The target was a DUF3006 domain-containing protein from unclassified Halobacteriales, possibly a single domain of it, with the sequence: MVQCWLVERDYGSRNLITLVYATPDGEREHRKEIPVTAIRNGAVTVTAAKAIDETDLTAAADPDRYRQEIERLRDEHEPDDTL

The starting binder was a nanobody of 126 residues: QVQLVESGGGLVQAGDSLRLSCAASGRTSSIYAVAWFRQAPGKEREFVAAINLYRGTTYYADSVRGRFTISKDNAKNTVNLRMNSLKSEDTAIYYCAASKFWHRDWGDAEDLIDYWGQGTQVTVSS

A model of the two together, with the target as the first chain:
């Protein structure tokens, strides 16, 4: 389990939201699509950070930007803060 | 909650420029994108421009591309819409909008906006 931080929040087609959580060094990510209704009804909570299994991580799409955004997120948020 | 306040609207002549500003207050740390929409008399509200506050990505409706520029002013902590080469068809109430998410299709995003401002009138006379 690695603590990962929320670096992307994109509303895509078909009422799906893409969330990307990245490792603190910005090098690995977990990318997931979630129905917007799951967020609205509380089935999924969008938090500043989540613990992610290392086997579910892949190479990050934008490591330098993700590292910079995580630095900002950590300054502004506790890991369990709901966004 | 988040409150959005627009400023900078007014009456101008065709060809003139105008700068709108949007100031946000409240729990603004959750905002990921800011957009401008506008509503002309008798028409549906339409998307104008959007900016991603973290990535800096911008996106524009075709009708304003090349004439309007959306930007973030970090010194004043505002989002601005600079409108150049104004035309009579740009006459509308302009609304600041804020979203917790970046939208891939802003033309369909109106119903998905988290926070709206009160609007500011822009009138372009010939």
């Amino acid at each position: 389990m690695v603590q990962c931080w929320l670096v992307e929040r994109d509303y895509g087609s078909r009422n799906l939201i893409t969330l990307v959580y990245a490792t603190p060094d910005g090098e690995r990510e977990h990318r997931k699509e979630i129905p917007v209704t799951a967020i609205r009804n509380g089935a999924v909570t969008v938090t500043a950070a989540k613990a992610i299994d290392e086997t579910d991580l892949t190479a990050a799409a934008d490591p330098d930007r993700y590292r910079q955004e995580i630095e900002r997120l950590r300054d502004e948020h506790e890991p369990d803060d709901t966004l | 909650q988040v409150q959005l306040v627009e400023s900078g609207g007014g009456l101008v002549q065709a060809g003139d420029s105008l700068r709108l500003s949007c100031a946000a207050s409240g729990r603004t740390s959750s905002i990921y994108a800011v957009a401008w929409f506008r509503q002309a008399p008798g028409k549906e509200r339409e998307f104008v421009a959007a900016i991603n506050l973290y990535r800096g990505t911008t996106y524009y409706a075709d009708s304003v591309r090349g004439r309007f520029t959306i930007s973030k002013d970090n010194a004043k902590n505002t989002v601005n819409l600079r409108m150049n080469s104004l035309k009579s068809e740009d006459t509308a109430i302009y609304y600041c909008a804020a979203s917790k998410f970046w939208h891939r299709d802003w033309g369909d995003a109106e119903d998905l906006i988290d926070y709206w401002g009160q609007g500011t009138q822009v009138t372009v006379s010939s």

The site lay along the target strand carrying E8, R9, D10 and Y11, between the neighbouring strand residue I17 and a helix presenting R65, E69 and R72. The nanobody met it with its three binding loops, CDR1, CDR2 and CDR3. All structures and outcomes here are computational predictions, not measurements, so experiments might show different effects on binding. Residues are numbered sequentially along each chain, without an antibody numbering scheme. Each variant was made from, and compared with, the best design so far, called the reference.

## Variant 1: position 32

Mutating Y to R at position 32 in CDR1 was expected to reduce affinity. The tyrosine had rested against target R9, whereas the variant could not be placed reliably on the target. Exchanging an aromatic ring for a positive charge beside another arginine plausibly introduced repulsion.

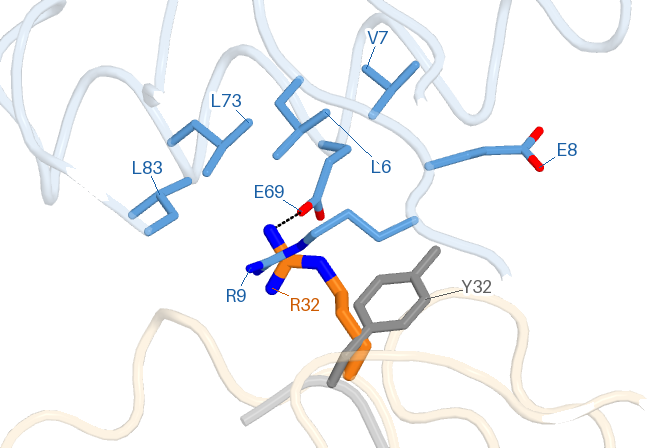
Y to R at position 32 near target E8, R9 and E69, with the old side chain in gray, the new one in orange and target residues in blue. Throughout, dashed lines are the polar contacts of just the one model drawn; only those that persist from model to model count as bonds in the text.

## Variant 2: positions 32 and 112

Y to V at position 32, together with L to D at position 112 in CDR3, lowered the predicted affinity. Binder Y32 had lain against target R9 and binder L112 against target Y11, and no dependable complex emerged without them. A shorter side chain at one position and a charge at the other could each have spoiled the packing.

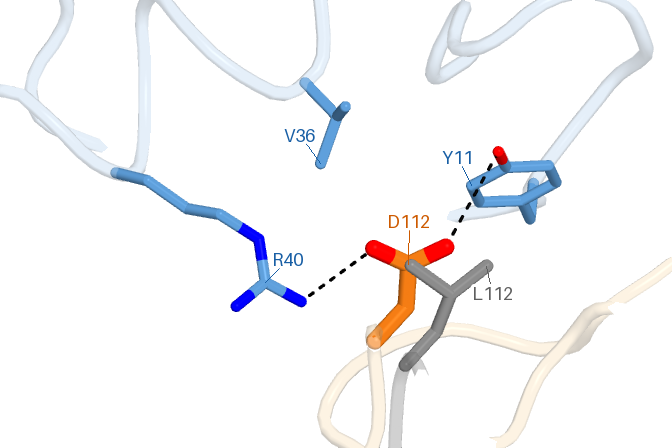
L to D at position 112, with target Y11, V36 and R40.

## Variant 3: position 53

Changing L to V at position 53 in CDR2 was expected to leave affinity about the same. Neither residue made lasting contact with the target, which probably explains the tolerance. The reference was retained.

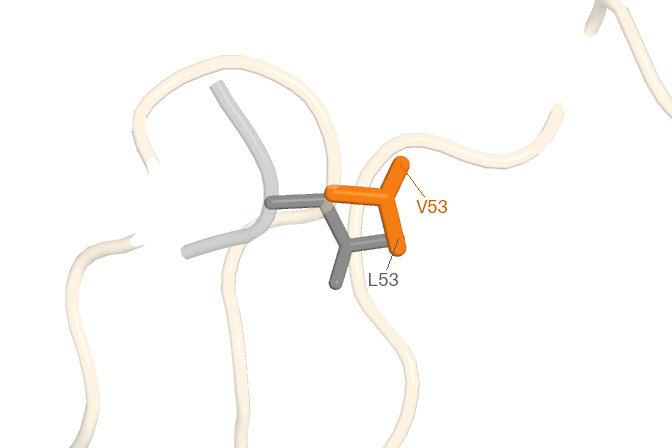
L to V at position 53, with no target residue close enough to be drawn.

## Variant 4: position 101

A drop in affinity was predicted for F to K at position 101 in CDR3. The phenylalanine had nestled against target R9 and I17, and with lysine the binding mode became uncertain. A positive charge seems poorly suited to a spot bordered by an arginine and a hydrophobic side chain.

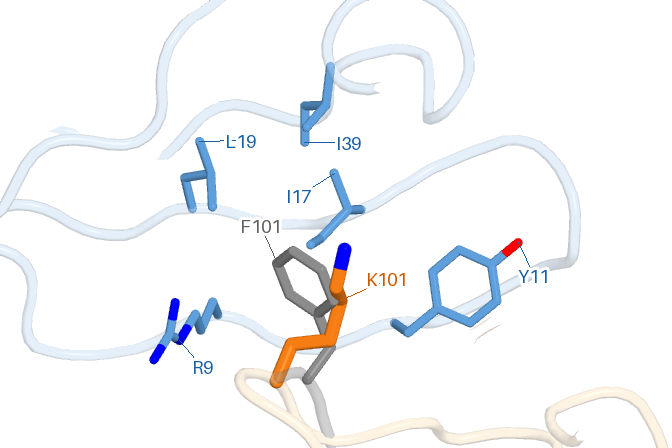
F to K at position 101, with target R9, Y11 and I17.

## Variant 5: position 55

R to N at position 55 in CDR2 was expected to weaken binding. The arginine had formed a salt bridge with target E8 and lain along target R65, despite their like charges. The variant gave no trustworthy complex, perhaps because asparagine supplies neither the charge nor the reach of arginine.

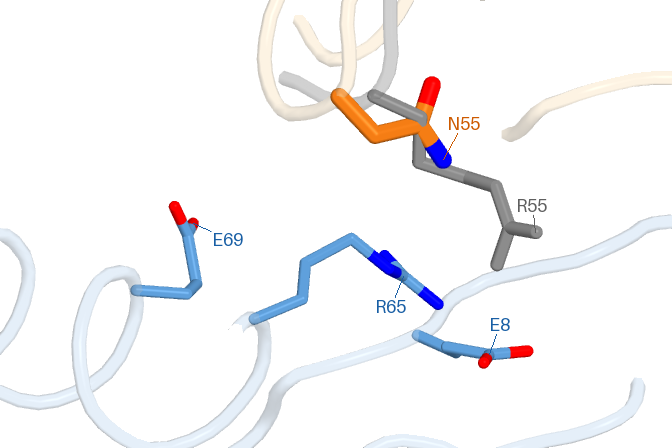
R to N at position 55, with target E8, R65 and E69.

## Variant 6: positions 54 and 102

Combining Y to L at position 54 with W to P at position 102 reduced the expected affinity. Binder Y54 had leaned on target R72, while the backbone of binder W102 had hydrogen-bonded to that of target R9 and Y11. The variant's placement was unresolved. Proline lacks an amide hydrogen and could have disrupted this pairing, although neither mutation was tested alone.

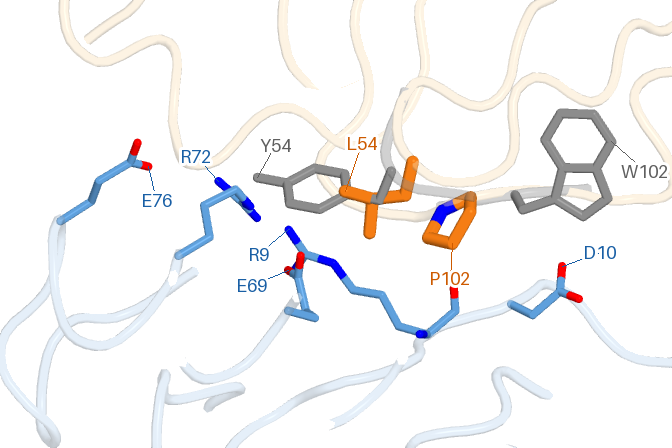
W to P at position 102 and Y to L at position 54, with target R9, D10, E69 and R72.

## Variant 7: position 101

With F to L at position 101, predicted affinity was essentially unchanged. Leucine preserved the packing against target R9 and I17 and also reached target Y11, while the backbone of binder K100 gained a hydrogen bond to target R9. A sizeable nonpolar side chain apparently sufficed without a ring, but the mutation was not carried forward.

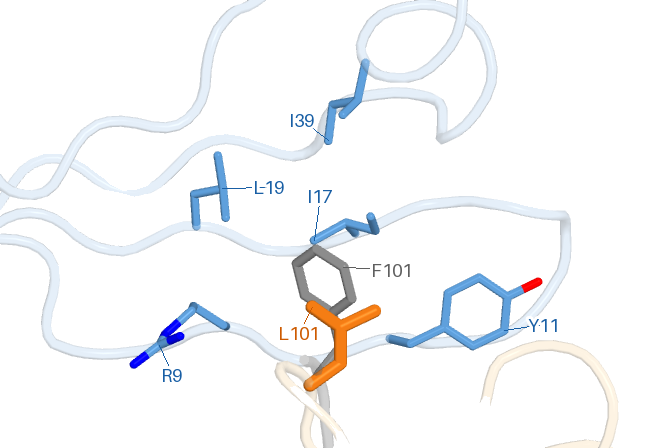
F to L at position 101, with target R9, Y11 and I17.

## Variant 8: position 100

K to Q at position 100 in CDR3 was expected to make little difference to affinity. Lysine had only grazed target R9, and glutamine brushed target R9 and L83. Binder R27 gained a hydrogen bond to the backbone of target T82, and binder F101 reached target I39, without a net benefit. The lysine's charge seemed dispensable, though the reference stood.

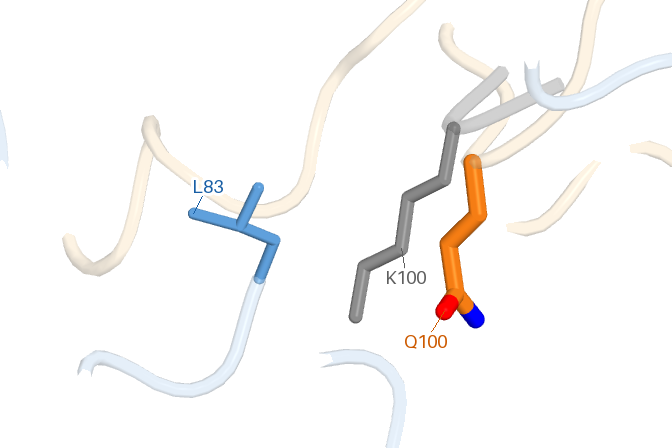
K to Q at position 100, with target L83.

## Variant 9: position 32

Affinity was expected to fall with Y to N at position 32. The tyrosine's contact with target R9 again gave way to an uncertain complex. Because asparagine is neutral, repulsion could not explain every result here, and loss of the broad aromatic side chain was the likelier common cause.

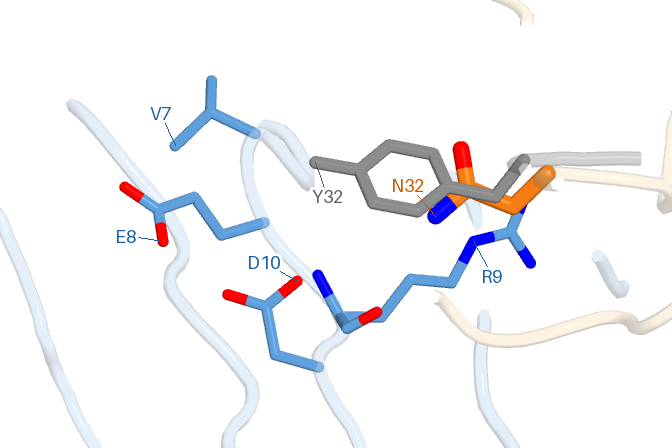
Y to N at position 32, with target V7, E8, R9 and D10.

## Variant 10: positions 30 and 101

S to D at position 30 in CDR1, paired with F to L at position 101, was expected to reduce affinity. The backbone of binder S30 had hydrogen-bonded to target R9, and binder F101 had contacted target R9 and I17. The variant found no convincing placement. Since leucine alone had been tolerated, suspicion fell on the aspartate or on the combination.

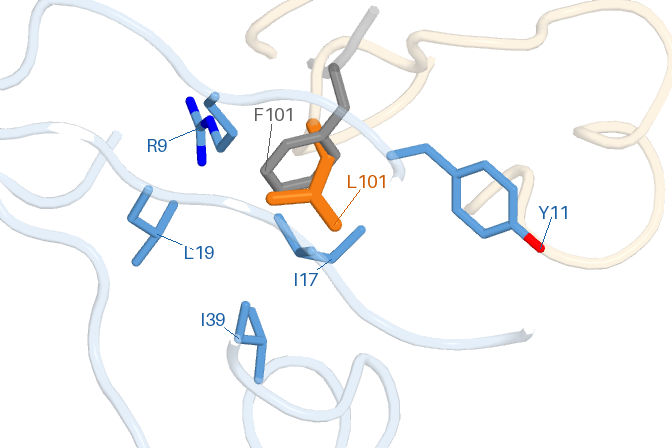
F to L at position 101, with target R9, Y11 and I17.

## Variant 11: position 55

Mutating R to F at position 55 was expected to enhance affinity, and the variant became the reference. The salt bridge with target E8 disappeared, but so did the like charge beside target R65, and the ring settled against target E8, R65 and E69. Unlike asparagine, it offered a broad surface, which may have compensated for the lost bridge.

The interface also shifted. Binder Y54 left target R72 and hydrogen-bonded to target R9, binder F101 gained contact with target D10 and Y11, and binder R104 lost its backbone pairing with target Y11.

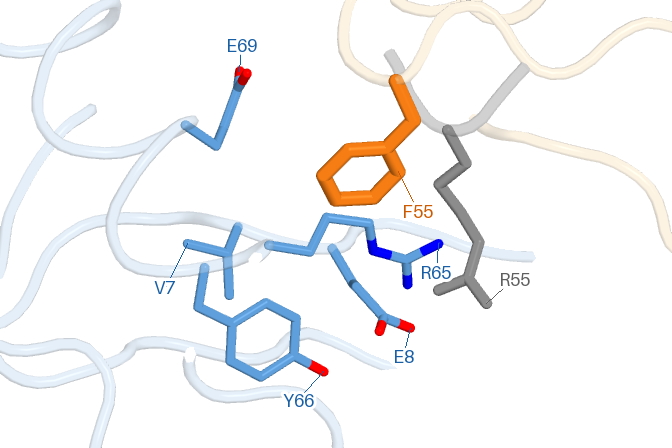
R to F at position 55, with target E8, R65, Y66 and E69.

## Variant 12: position 104

R to S at position 104 in CDR3 caused a large fall in predicted affinity. The arginine had lain against target G12, and the serine variant could not be positioned with any certainty. That modest contact hardly explained so large an effect, though it may have mattered more in a reference lacking this residue's backbone bond to target Y11.

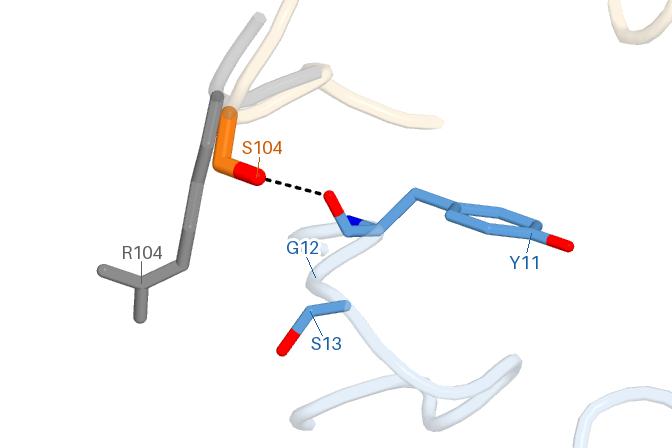
R to S at position 104, with target Y11, G12 and S13.

## Variant 13: positions 54 and 101

Y to S at position 54, together with F to Y at position 101, was expected to enhance affinity, and both were carried forward. Binder Y54 had hydrogen-bonded to target R9 and rested on target E69 and L73, whereas serine hydrogen-bonded to target E69 and R72. A small hydroxyl side chain may suit this charged helix face. Binder Y101 kept the phenylalanine's contacts with target R9, D10, Y11 and I17, but not I39. The gain could not be assigned to either mutation alone.

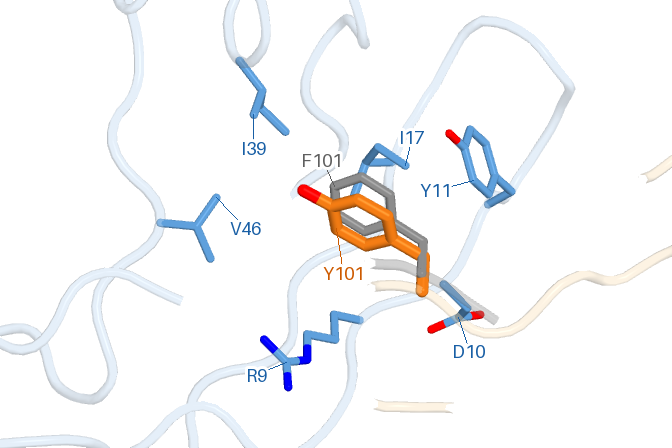
F to Y at position 101, with target R9, D10, Y11 and I17.

## Variant 14: positions 100 and 108

Weaker binding was predicted when K to A at position 100 accompanied D to F at position 108 in CDR3. Their backbone hydrogen bonds, to target R9 and R14 respectively, survived, but the aspartate's salt bridge with target R14 did not. Binder Y101 also lost contact with target D10, and binder R104 its hydrogen bond to the backbone of target G12. The missing salt bridge was a plausible cause, although the alanine may have contributed.

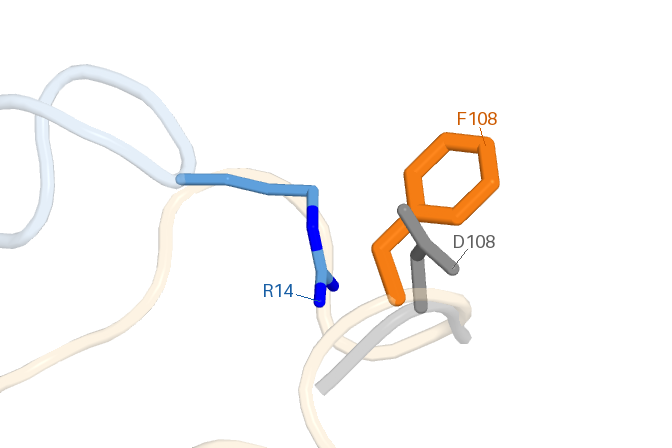
D to F at position 108, with target R14.

## Variant 15: position 111

D to V at position 111 in CDR3 was expected to reduce affinity. This aspartate had also formed a salt bridge with target R14, and valine made no persistent contact. Binder R104 regained its backbone pairing with target Y11, but binder Y101 lost contact with target D10 and Y11, and binder W102 with target D10. Acidic side chains facing target R14 appeared to help steady the loop in this reference.

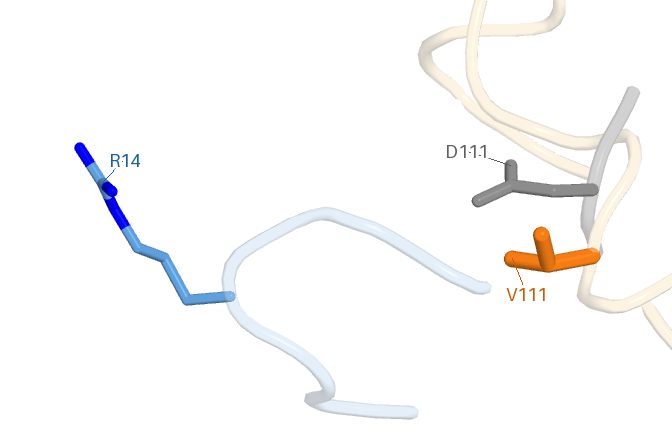
D to V at position 111, with target R14.

## Variant 16: position 103

Predicted affinity declined with H to F at position 103 in CDR3. Both rings sat against target Y11, so the direct contact did not explain the result. Binder R104 paired with the backbone of target Y11 but lost its bond to target G12, while binder Y101 and W102 parted from target D10. The larger, nonpolar ring may have nudged the loop.

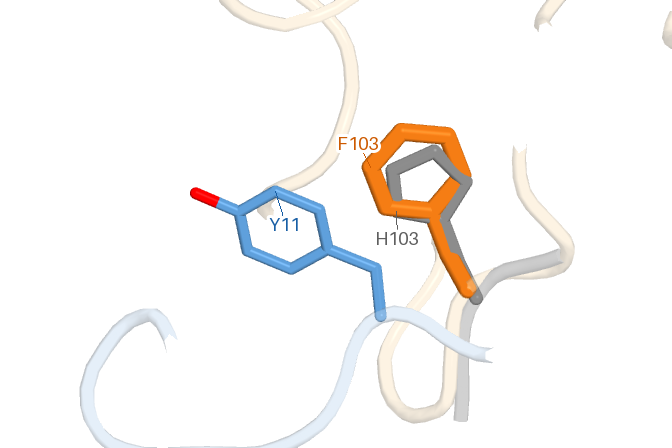
H to F at position 103, with target Y11.

## Variant 17: position 55

F to R at position 55, which restored the starting residue, was expected to enhance affinity and gave a new reference. The phenylalanine had rested on target E8, R65, Y66 and E69. Arginine recovered the salt bridge with target E8, again lying close to target R65. In CDR1, binder R27 gained a salt bridge with target D81, and the backbone of binder T28 hydrogen-bonded to target R72 and E76. CDR3 gave up contact with target D10 and its hydrogen bond to target G12.

The opposite mutation had been favored when the binder carried Y54 and F101, so the preference here evidently depended on the residues at one or both of those positions.

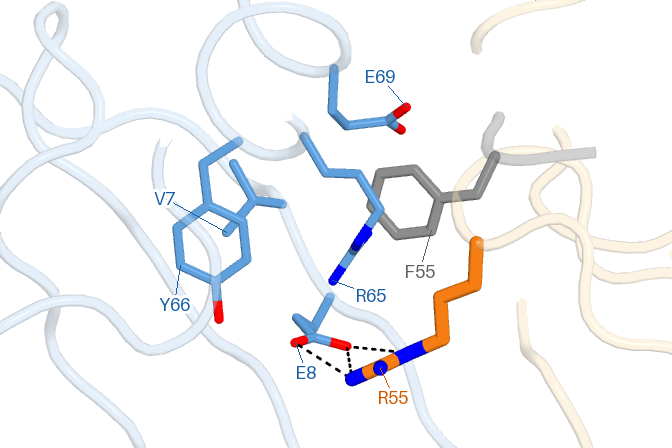
F to R at position 55, with target E8, R65, Y66 and E69.

## Variant 18: position 104

R to S at position 104, applied to this reference, was expected to leave affinity largely unaltered. Serine lost the contact with target G12 but kept the backbone pairing with target Y11. That pairing, absent from the reference for variant 12, may have made the side chain dispensable. The reference kept its arginine.

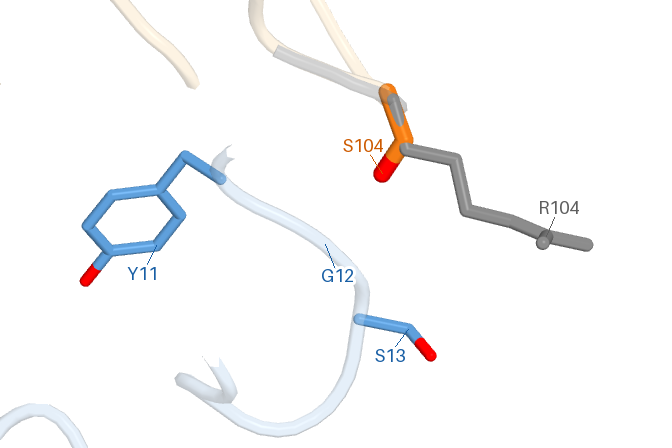
R to S at position 104, with target Y11, G12 and S13.

## Variant 19: position 101

Y to T at position 101 was expected to reduce affinity sharply. Threonine hydrogen-bonded to target R9 and touched target R9, D10 and Y11, but no longer reached target I17. CDR1 also moved: binder S29 and S30 lost backbone bonds to target R9, and binder I31 to target R72. New contacts of binder S29 with target R72 and E76, and of binder S30 with target L83, did not compensate. Threonine was probably too short to fill the space that tyrosine, phenylalanine and leucine had occupied.

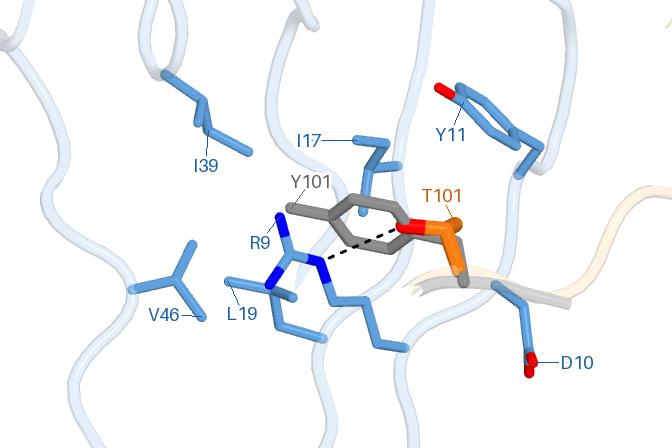
Y to T at position 101, with target R9, D10, Y11 and I17.

## The resulting design and the target's preferences

The best design was variant 17: QVQLVESGGGLVQAGDSLRLSCAASGRTSSIYAVAWFRQAPGKEREFVAAINLSRGTTYYADSVRGRFTISKDNAKNTVNLRMNSLKSEDTAIYYCAASKYWHRDWGDAEDLIDYWGQGTQVTVSS

It differed from the start only by Y to S at position 54 and F to Y at position 101. Its predicted affinity was far higher, and its interface was modelled with confidence.

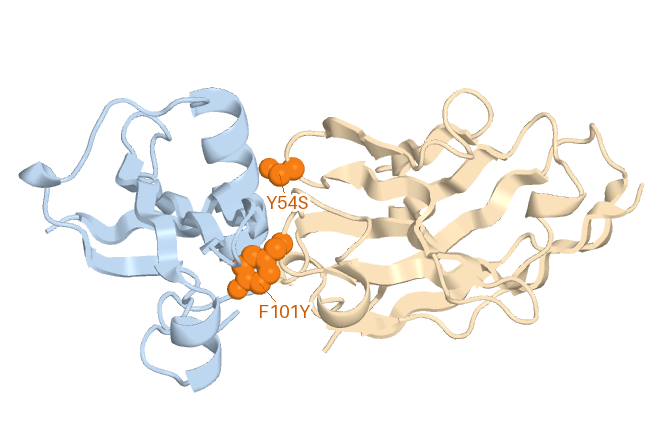
The whole final complex, with the target in pale blue, the binder in pale orange and side chains that differ from the start as orange spheres.

The predictions favored a binder built around the target's R9 to Y11 strand, with backbone pairing from binder positions 102 and 104, and binder H103 and L112 against target Y11. Position 101 needed a bulky, uncharged side chain reaching target I17, and position 32 did best with tyrosine against target R9. Along the target helix, CDR1 supplied hydrogen bonds to R72 and E76, and serine at binder position 54 bonded to R65 and E69. With binder S54 and Y101 in place, arginine was preferred at position 55, bridging to target E8.

The predictions disfavored lysine or threonine at binder position 101, arginine or asparagine at 32, asparagine at 55 and phenylalanine at 103. Removing acidic residues that faced target R14 was also unfavorable where those bridges formed. Proline at 102, aspartate at 30 or 112 and valine at 32 were suspect, but appeared only in combinations. Preferences at positions 55 and 104 changed with the rest of the binder, and would need reassessing after other mutations.